# Designing a nanobody against D-lactate dehydrogenase

The target, D-lactate dehydrogenase from Chryseobacterium: MKVIIYNINQEDKKLLALANRKKHKITIITSPLDETTVYFADSKDVVILTDHISPEIIELLSSLNIKYLLFDSDELSPAETSLIKNKGFTFIQIKNSDQKPKAFQIIDILDEWEKSDKDHSERK

The starting nanobody, numbered sequentially along the chain: QVQLVESGGGLVQVGGSLRLSCVVSGSVSKLLLMGWYRQAPGKRREMVADIYISGTTKYAGSVKGRFTISRDNAKKTSYLQMNNVKPEDTGVYYCRLLSRGQYWGQGTQVTVSS

Backbone model:
């Protein structure tokens, strides 16, 4: 899948590269997701976020035909969650786990979403 | 290479109407957001209206119900219809484009005379 991630630190970048093993096409933006950087998500399947998302950014992402949002944060409010659902995104919020590092959790989610897309496309 | 050209500014009487246009030229991809900002002398530049590529609009509270933003995607143009103008609407109006970057026009003066 084509994936973009915003505001990732160097340690997480290294772990994600190891977990991905060049499977998904991951683009890294060192800046936060905002109005000046949102265009880089154009033509991507998945956006990975580490922080809050504003209603304005949700609107812009929906106009870029982004299907999947992945949040590496516990900071989503019920209002943010409701808005994301109403715009038709499929999303998952990752939590810290002693059993599996976040980088590997991300790859498992990407793999599952890619499988779901192939099954959906083949039925059409 | 991307240029934004505003037009339609000028002198207008209180309670009158004015229509601003902004034409985008040059090599652009998606016009994600087209907007209008304004700056009065000695004040900060403030948002007036935004229109998203989806057609969703957003207005500053001070202009809601009086101003209408629209866009013509085929002409790469946004419009700001200013009705029932007030002295506080006086300022330089800037066109804004959000695409592969953020772009601004040179500004057009609107002066509301009493």
């Amino acid at each position: 899948m084509k994936v973009i991630i915003y505001n990732i630190n160097q340690e997480d970048k290294k772990l994600l590269a190891l977990a991905n093993r060049k499977k998904h096409k991951i683009t890294i933006i060192t800046s936060p997701l905002d109005e000046t950087t949102v265009y880089f998500a154009d033509s991507k399947d998945v956006v990975i976020l580490t922080d809050h998302i504003s209603p304005e950014i949700i609107e812009l992402l929906s106009s870029l035909n982004i299907k999947y949002l992945l949040f590496d944060s516990d900071e989503l409010s019920p209002a943010e969650t409701s808005l994301i659902k109403n715009k038709g995104f499929t999303f998952i919020q990752i939590k810290n786990s002693d059993q599996k590092p976040k980088a590997f959790q991300i790859i498992d989610i990407l793999d599952e979403w890619e499988k779901s897309d192939k099954d959906h496309s083949e039925r059409k | 290479q991307v240029q934004l050209v505003e037009s339609g500014g000028g002198l207008v009487q209180v309670g009158g109407s004015l229509r601003l246009s902004c034409v985008v030229s040059g090599s652009v991809s998606k016009l994600l957001l087209m907007g209008w900002y304004r700056q009065a002398p000695g004040k900060r530049r403030e948002m007036v209206a935004d229109i998203y590529i989806s057609g969703t609009t957003k207005y500053a509270g001070s202009v809601k119900g009086r101003f209408t933003i629209s866009r013509d995607n085929a002409k790469k143009t946004s419009y700001l219809q200013m009705n029932n103008v007030k002295p506080e609407d006086t300022g330089v109006y800037y066109c804004r484009l959000l695409s592969r970057g953020q772009y601004w026009g040179q500004g057009t003066q609107v002066t509301v005379s009493s």

All structures and binding changes here are computational predictions, not measurements.

## The loops facing E59, D42 and E56

What does Y52→N + S54→I + R100→L do to the nanobody?

Prediction: binding weakens greatly, and no reliable pose emerges. In the baseline, our running best, Y52 rests on the target's E59 and L60, S54 hydrogen-bonds to E59, and R100 lies against Y39. The swaps remove a ring, a hydroxyl and a charge together, so blame cannot be divided.

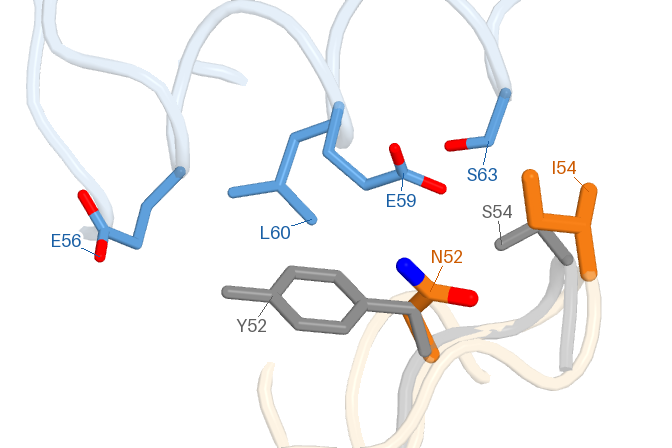
Y52→N and S54→I overlaid on the baseline pose near E59 and L60, with old side chains gray, new ones orange and target residues blue. The close-ups each come from a single predicted structure, whose polar contacts are dashed; the text goes by what most predictions agree on, which may be fewer bonds.

How does K30→Y + R96→H + S99→L fare?

Prediction: the complex is strongly destabilized, leaving its arrangement uncertain. K30 and R96 form salt bridges with the target's D42 and E35, while S99 only grazes Y39. Losing two positive charges against acidic partners is a plausible cause.

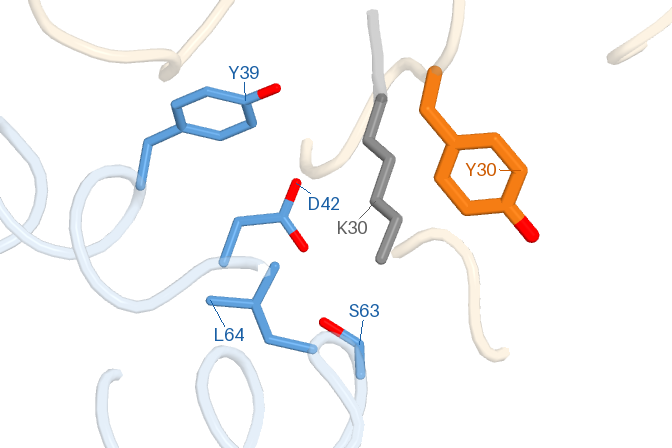
K30→Y overlaid on the baseline pose near the target's Y39 and D42.

What about T56→P + K58→F + R100→P?

Prediction: it is far inferior by the score, with no dependable placement. The new side chains cannot reproduce T56's hydrogen bond to the target's E59 or K58's salt bridge to E56. Two prolines may also distort the backbone.

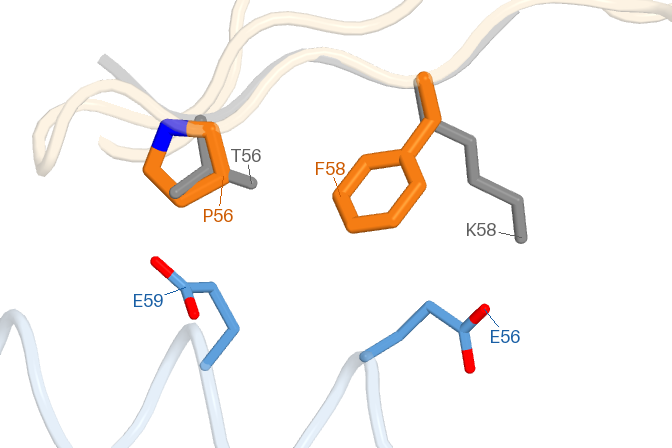
K58→F and T56→P overlaid on the baseline pose beside the target's E56 and E59.

## Around Y39, L60 and E35

What happens with S29→G + Y52→F?

Prediction: binding strengthens, and this becomes the baseline. G29 gives up serine's hydrogen bond to the target's Y39, but the binder's K30 backbone makes one, perhaps helped by glycine's flexibility. F52 adds the target's E56 to the ring's contacts with E59 and L60, and the binder's L33 also reaches E56.

There are apparent costs: the K58–E56 and R96–E35 salt bridges disappear, L98 leaves the target's L60, and the binder's D50 approaches the like-charged E56. Neither swap can take sole credit for the net gain.

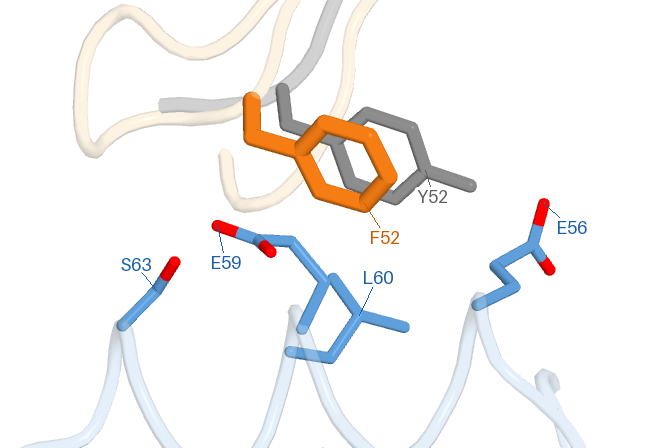
Y52→F beside the target's E56, E59 and L60.

Does L98→I make a difference?

Prediction: it is superior by the score and is carried forward. Both side chains sit against the target's E35, so the contacts do not explain the gain. Isoleucine's branching closer to the backbone may suit this spot.

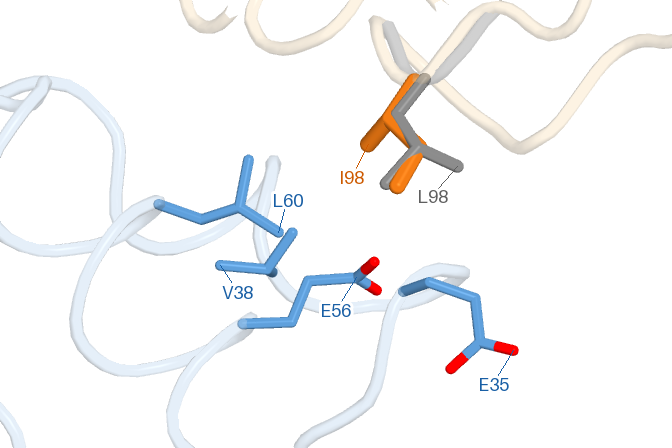
L98→I near the target's E35, V38 and L60.

Where does G29→D + L33→V + K58→F lead?

Prediction: to much weaker binding and no trustworthy pose. G29 and K58 have little target contact in this baseline, whereas L33 touches the target's E56 and L60. Valine may fall short of them, and aspartate adds negative charge near an acidic surface.

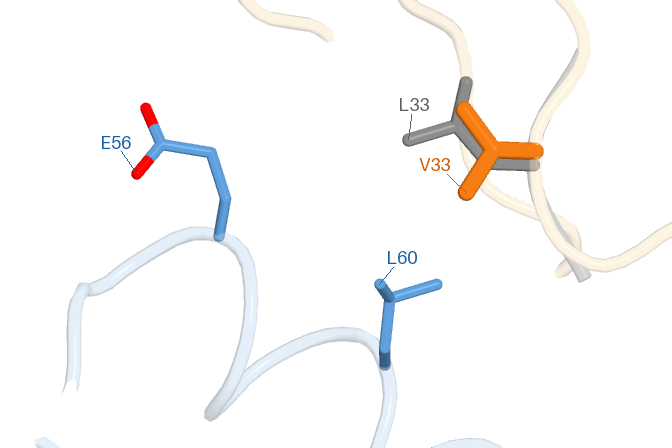
L33→V beside the target's E56 and L60.

And K30→I + L32→Y + L33→Y?

Prediction: these CDR1 swaps greatly destabilize the complex, and its geometry is unresolved. Isoleucine cannot keep K30's salt bridge to the target's D42. Tyrosines may crowd the places where L32 meets the target's Y39 and L64, and L33 meets E56 and L60.

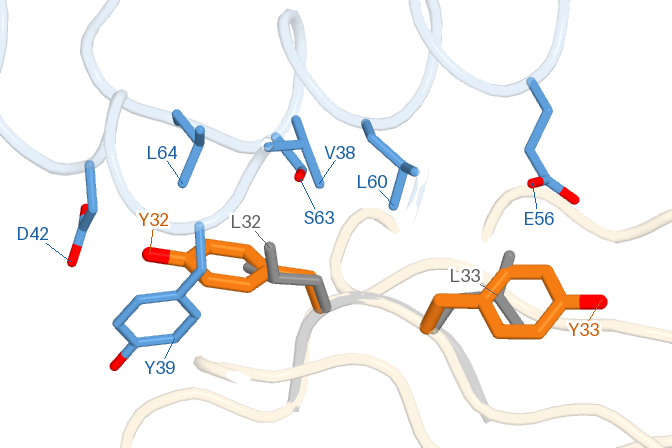
L32→Y and L33→Y overlaid on the baseline pose near the target's Y39, L60 and L64.

## CDR2 on the E56–L60 helix

What follows from F52→Y + T56→Y?

Prediction: binding weakens. The binder's Y56 still touches the target's E59 but loses threonine's hydrogen bond. Y52 and L33 lose contact with the target's E56, and I53 with S63, although the K58–E56 salt bridge returns.

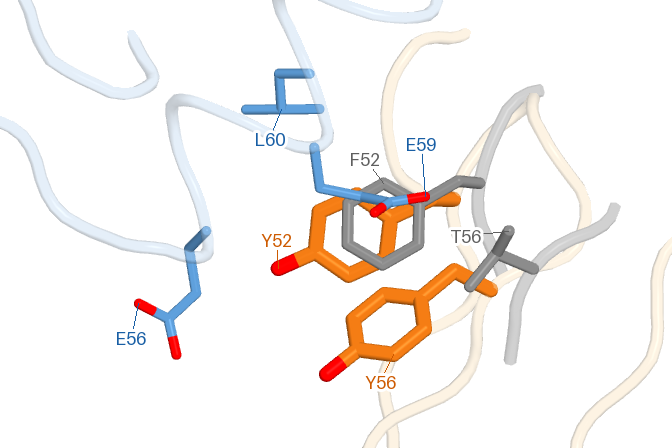
F52→Y and T56→Y beside the target's E56, E59 and L60.

What does F52→Y do alone?

Prediction: it is about level by the score, so the baseline keeps F52. Tyrosine stays against the target's E59 and L60 while dropping E56. Either ring seems adequate, which points to T56→Y as the likely problem in the previous design.

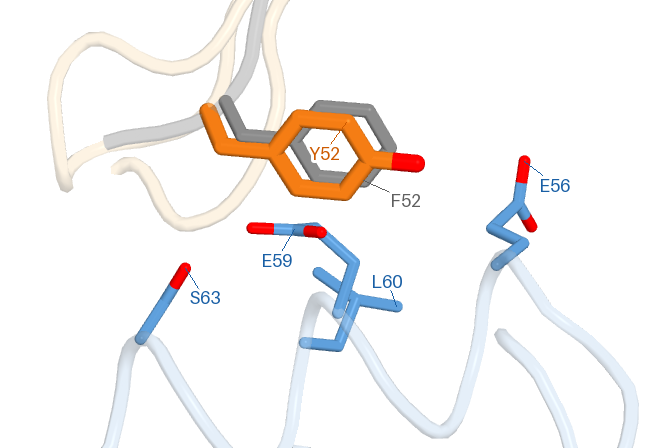
F52→Y near the target's E56, E59, L60 and S63.

## CDR1 and CDR3 around Y39

How does S99→R affect the complex?

Prediction: it destabilizes it. Arginine, like serine, only brushes the target's Y39 and gains no salt bridge. The binder's K30 meanwhile loses its backbone hydrogen bond to Y39, suggesting that the larger residue disturbs the nearby fit.

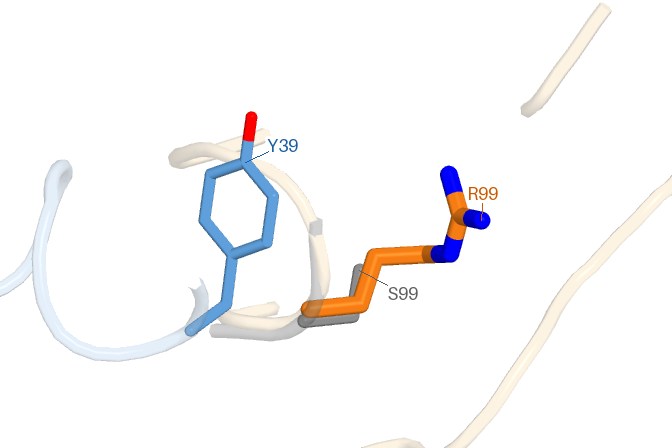
S99→R beside the target's Y39.

What comes of L32→P + I98→L?

Prediction: binding is much weaker, with no credible pose. Proline replaces the leucine lying against the target's Y39 and L64, and may bend CDR1. The second swap undoes the earlier gain beside E35, but L98 has supported a pose before, making proline the likelier reason none appears.

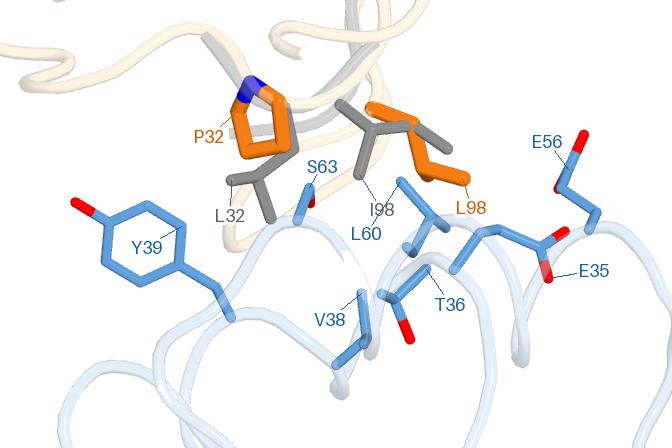
L32→P and I98→L overlaid on the baseline pose near the target's E35, Y39 and L60.

How about K30→N + L32→V?

Prediction: the design is far inferior by the score and cannot be placed reliably. Asparagine lacks the charge for a salt bridge with the target's D42. Valine is hydrophobic like leucine, but may be too short to reach Y39 and L64.

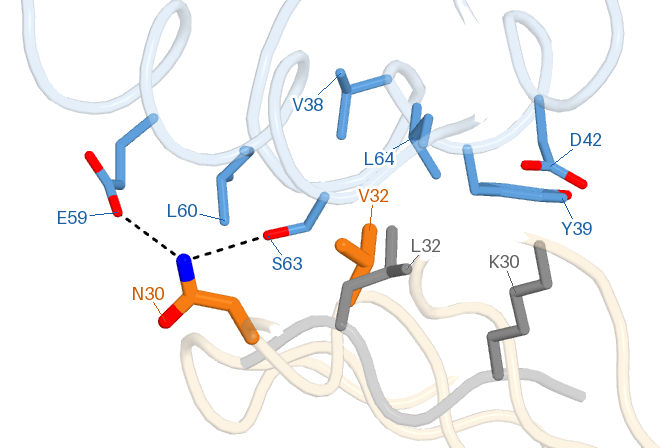
L32→V and K30→N near the target's Y39, D42 and L64.

## Near S63 and E35

What is the effect of F52→Y + I53→L + Q102→E?

Prediction: the complex is stabilized, giving a new baseline. Y52 keeps the ring's contacts with the target's E56, E59 and L60, and L53 rests on S63 as isoleucine did. K30 now also lies against the target's Y39 and hydrogen-bonds to the S63 backbone.

Around the target's E56, K58 regains its salt bridge and R96 loses one, L33 loses contact, and D50's like charge moves away. E102 brings a negative charge near the target's E35, which glutamine hardly touched. Since F52→Y alone was neutral, the other swaps probably matter, but their shares are unknown.

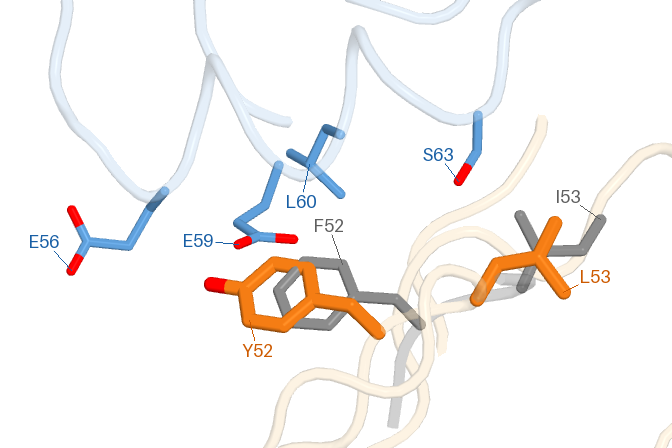
F52→Y and I53→L beside the target's E59, L60 and S63.

What does K58→F + R96→K change?

Prediction: it weakens binding. K96 retains the salt bridge that R96 makes to the target's E35 in this baseline. F58 loses the bridge to E56 and finds no lasting contact, so it is the likelier culprit.

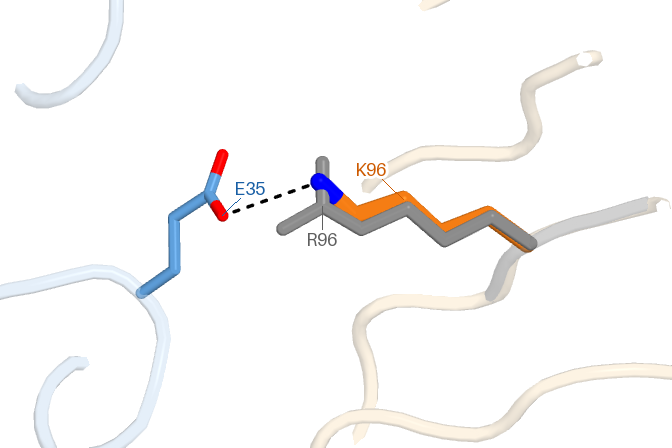
R96→K beside the target's E35.

## Across the Y39 and L60 patches

How does G29→S + K30→R + Y52→F compare?

Prediction: it is far inferior by the score. S29 hydrogen-bonds to the target's Y39 as position 30's backbone bond to it disappears. R30 keeps the links to the target's D42 and S63, and F52 keeps the ring's contacts. This hints that the backbone bond matters, but the contacts do not explain so large a drop.

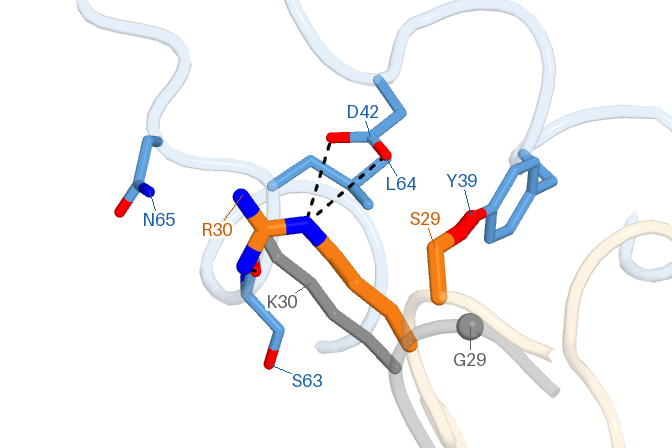
K30→R and G29→S near the target's Y39, D42 and S63.

What happens under G29→S + Y52→W + R100→P?

Prediction: the complex is heavily destabilized, and no convincing pose is found. Tryptophan may be too bulky for Y52's place against the target's E56, E59 and L60. The other swaps alter residues beside Y39, where proline could reshape CDR3.

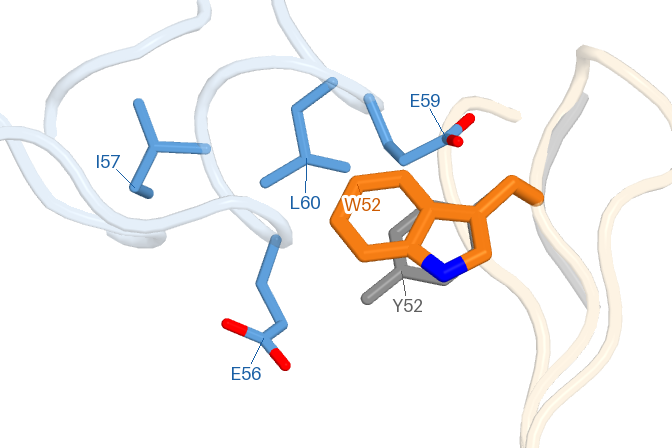
Y52→W overlaid on the baseline pose near the target's E56, E59 and L60.

And Y52→N + R100→V?

Prediction: binding weakens sharply, with the pose left in doubt. Asparagine offers less surface than a ring to the target's E56, E59 and L60, and valine lacks arginine's reach toward Y39. Either loss could be responsible.

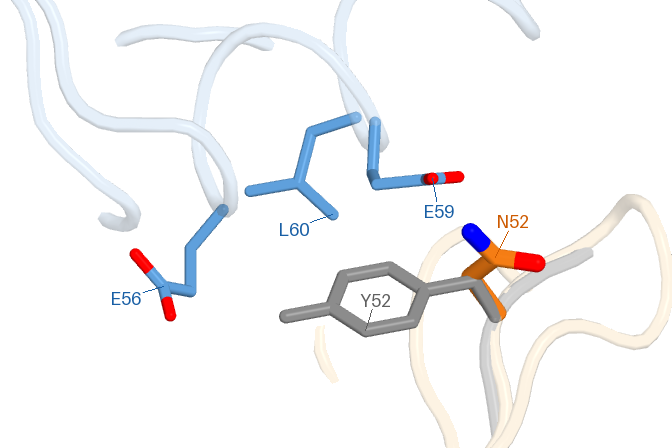
Y52→N overlaid on the baseline pose beside the target's E56, E59 and L60.

What does K30→I + L32→Y + R100→V yield?

Prediction: a design far inferior by the score, without a settled pose. All the replaced residues touch the target's Y39, so that patch is probably disrupted. Isoleucine also cannot supply K30's side-chain bonds to the target's D42 and S63.

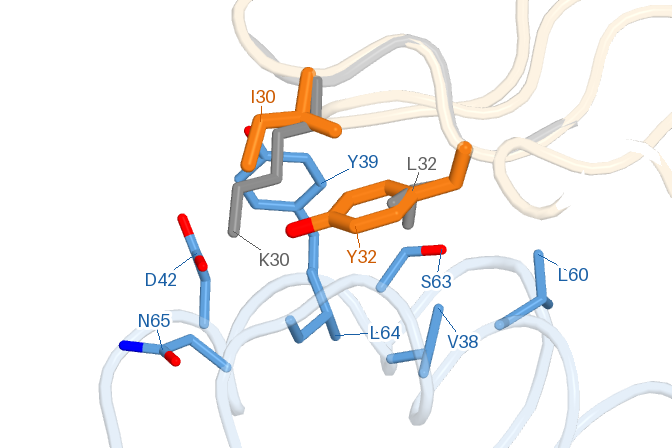
L32→Y and K30→I overlaid on the baseline pose near the target's Y39, D42 and L64.

## What this target wants

The best design carries S29→G + I53→L + L98→I + Q102→E, with position 52 back at tyrosine. It is far superior to the start by the score, and its interface is predicted with confidence.

Its sequence: QVQLVESGGGLVQVGGSLRLSCVVSGSVGKLLLMGWYRQAPGKRREMVADIYLSGTTKYAGSVKGRFTISRDNAKKTSYLQMNNVKPEDTGVYYCRLISRGEYWGQGTQVTVSS

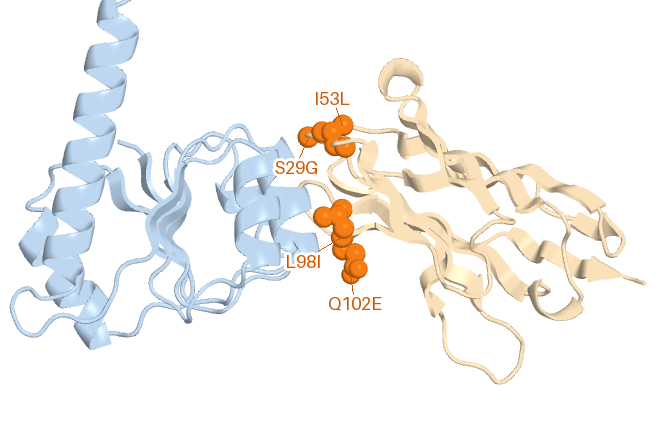
The final complex, with the target pale blue, the binder pale orange and side chains that differ from the start as orange spheres.

The predictions favor positive binder residues facing the target's acids: K30 at D42, K58 at E56 and R96 at E35. Small hydroxyl side chains at binder positions 54 and 56 supply hydrogen bonds to the target's E59.

For packing, they favor tyrosine or phenylalanine at 52 against the target's E59 and L60, leucine at 32 against Y39 and L64, and isoleucine at 98 against E35. The binder's L53 covers S63, while R100 and K30 meet Y39, with glycine at 29 possibly helping K30's backbone bond.

They disfavor arginine at 99 and, less certainly because the swaps came in groups, replacing K30 or K58, resizing L32 or L33, putting tyrosine at 56, shortening R100, or adding prolines to these loops.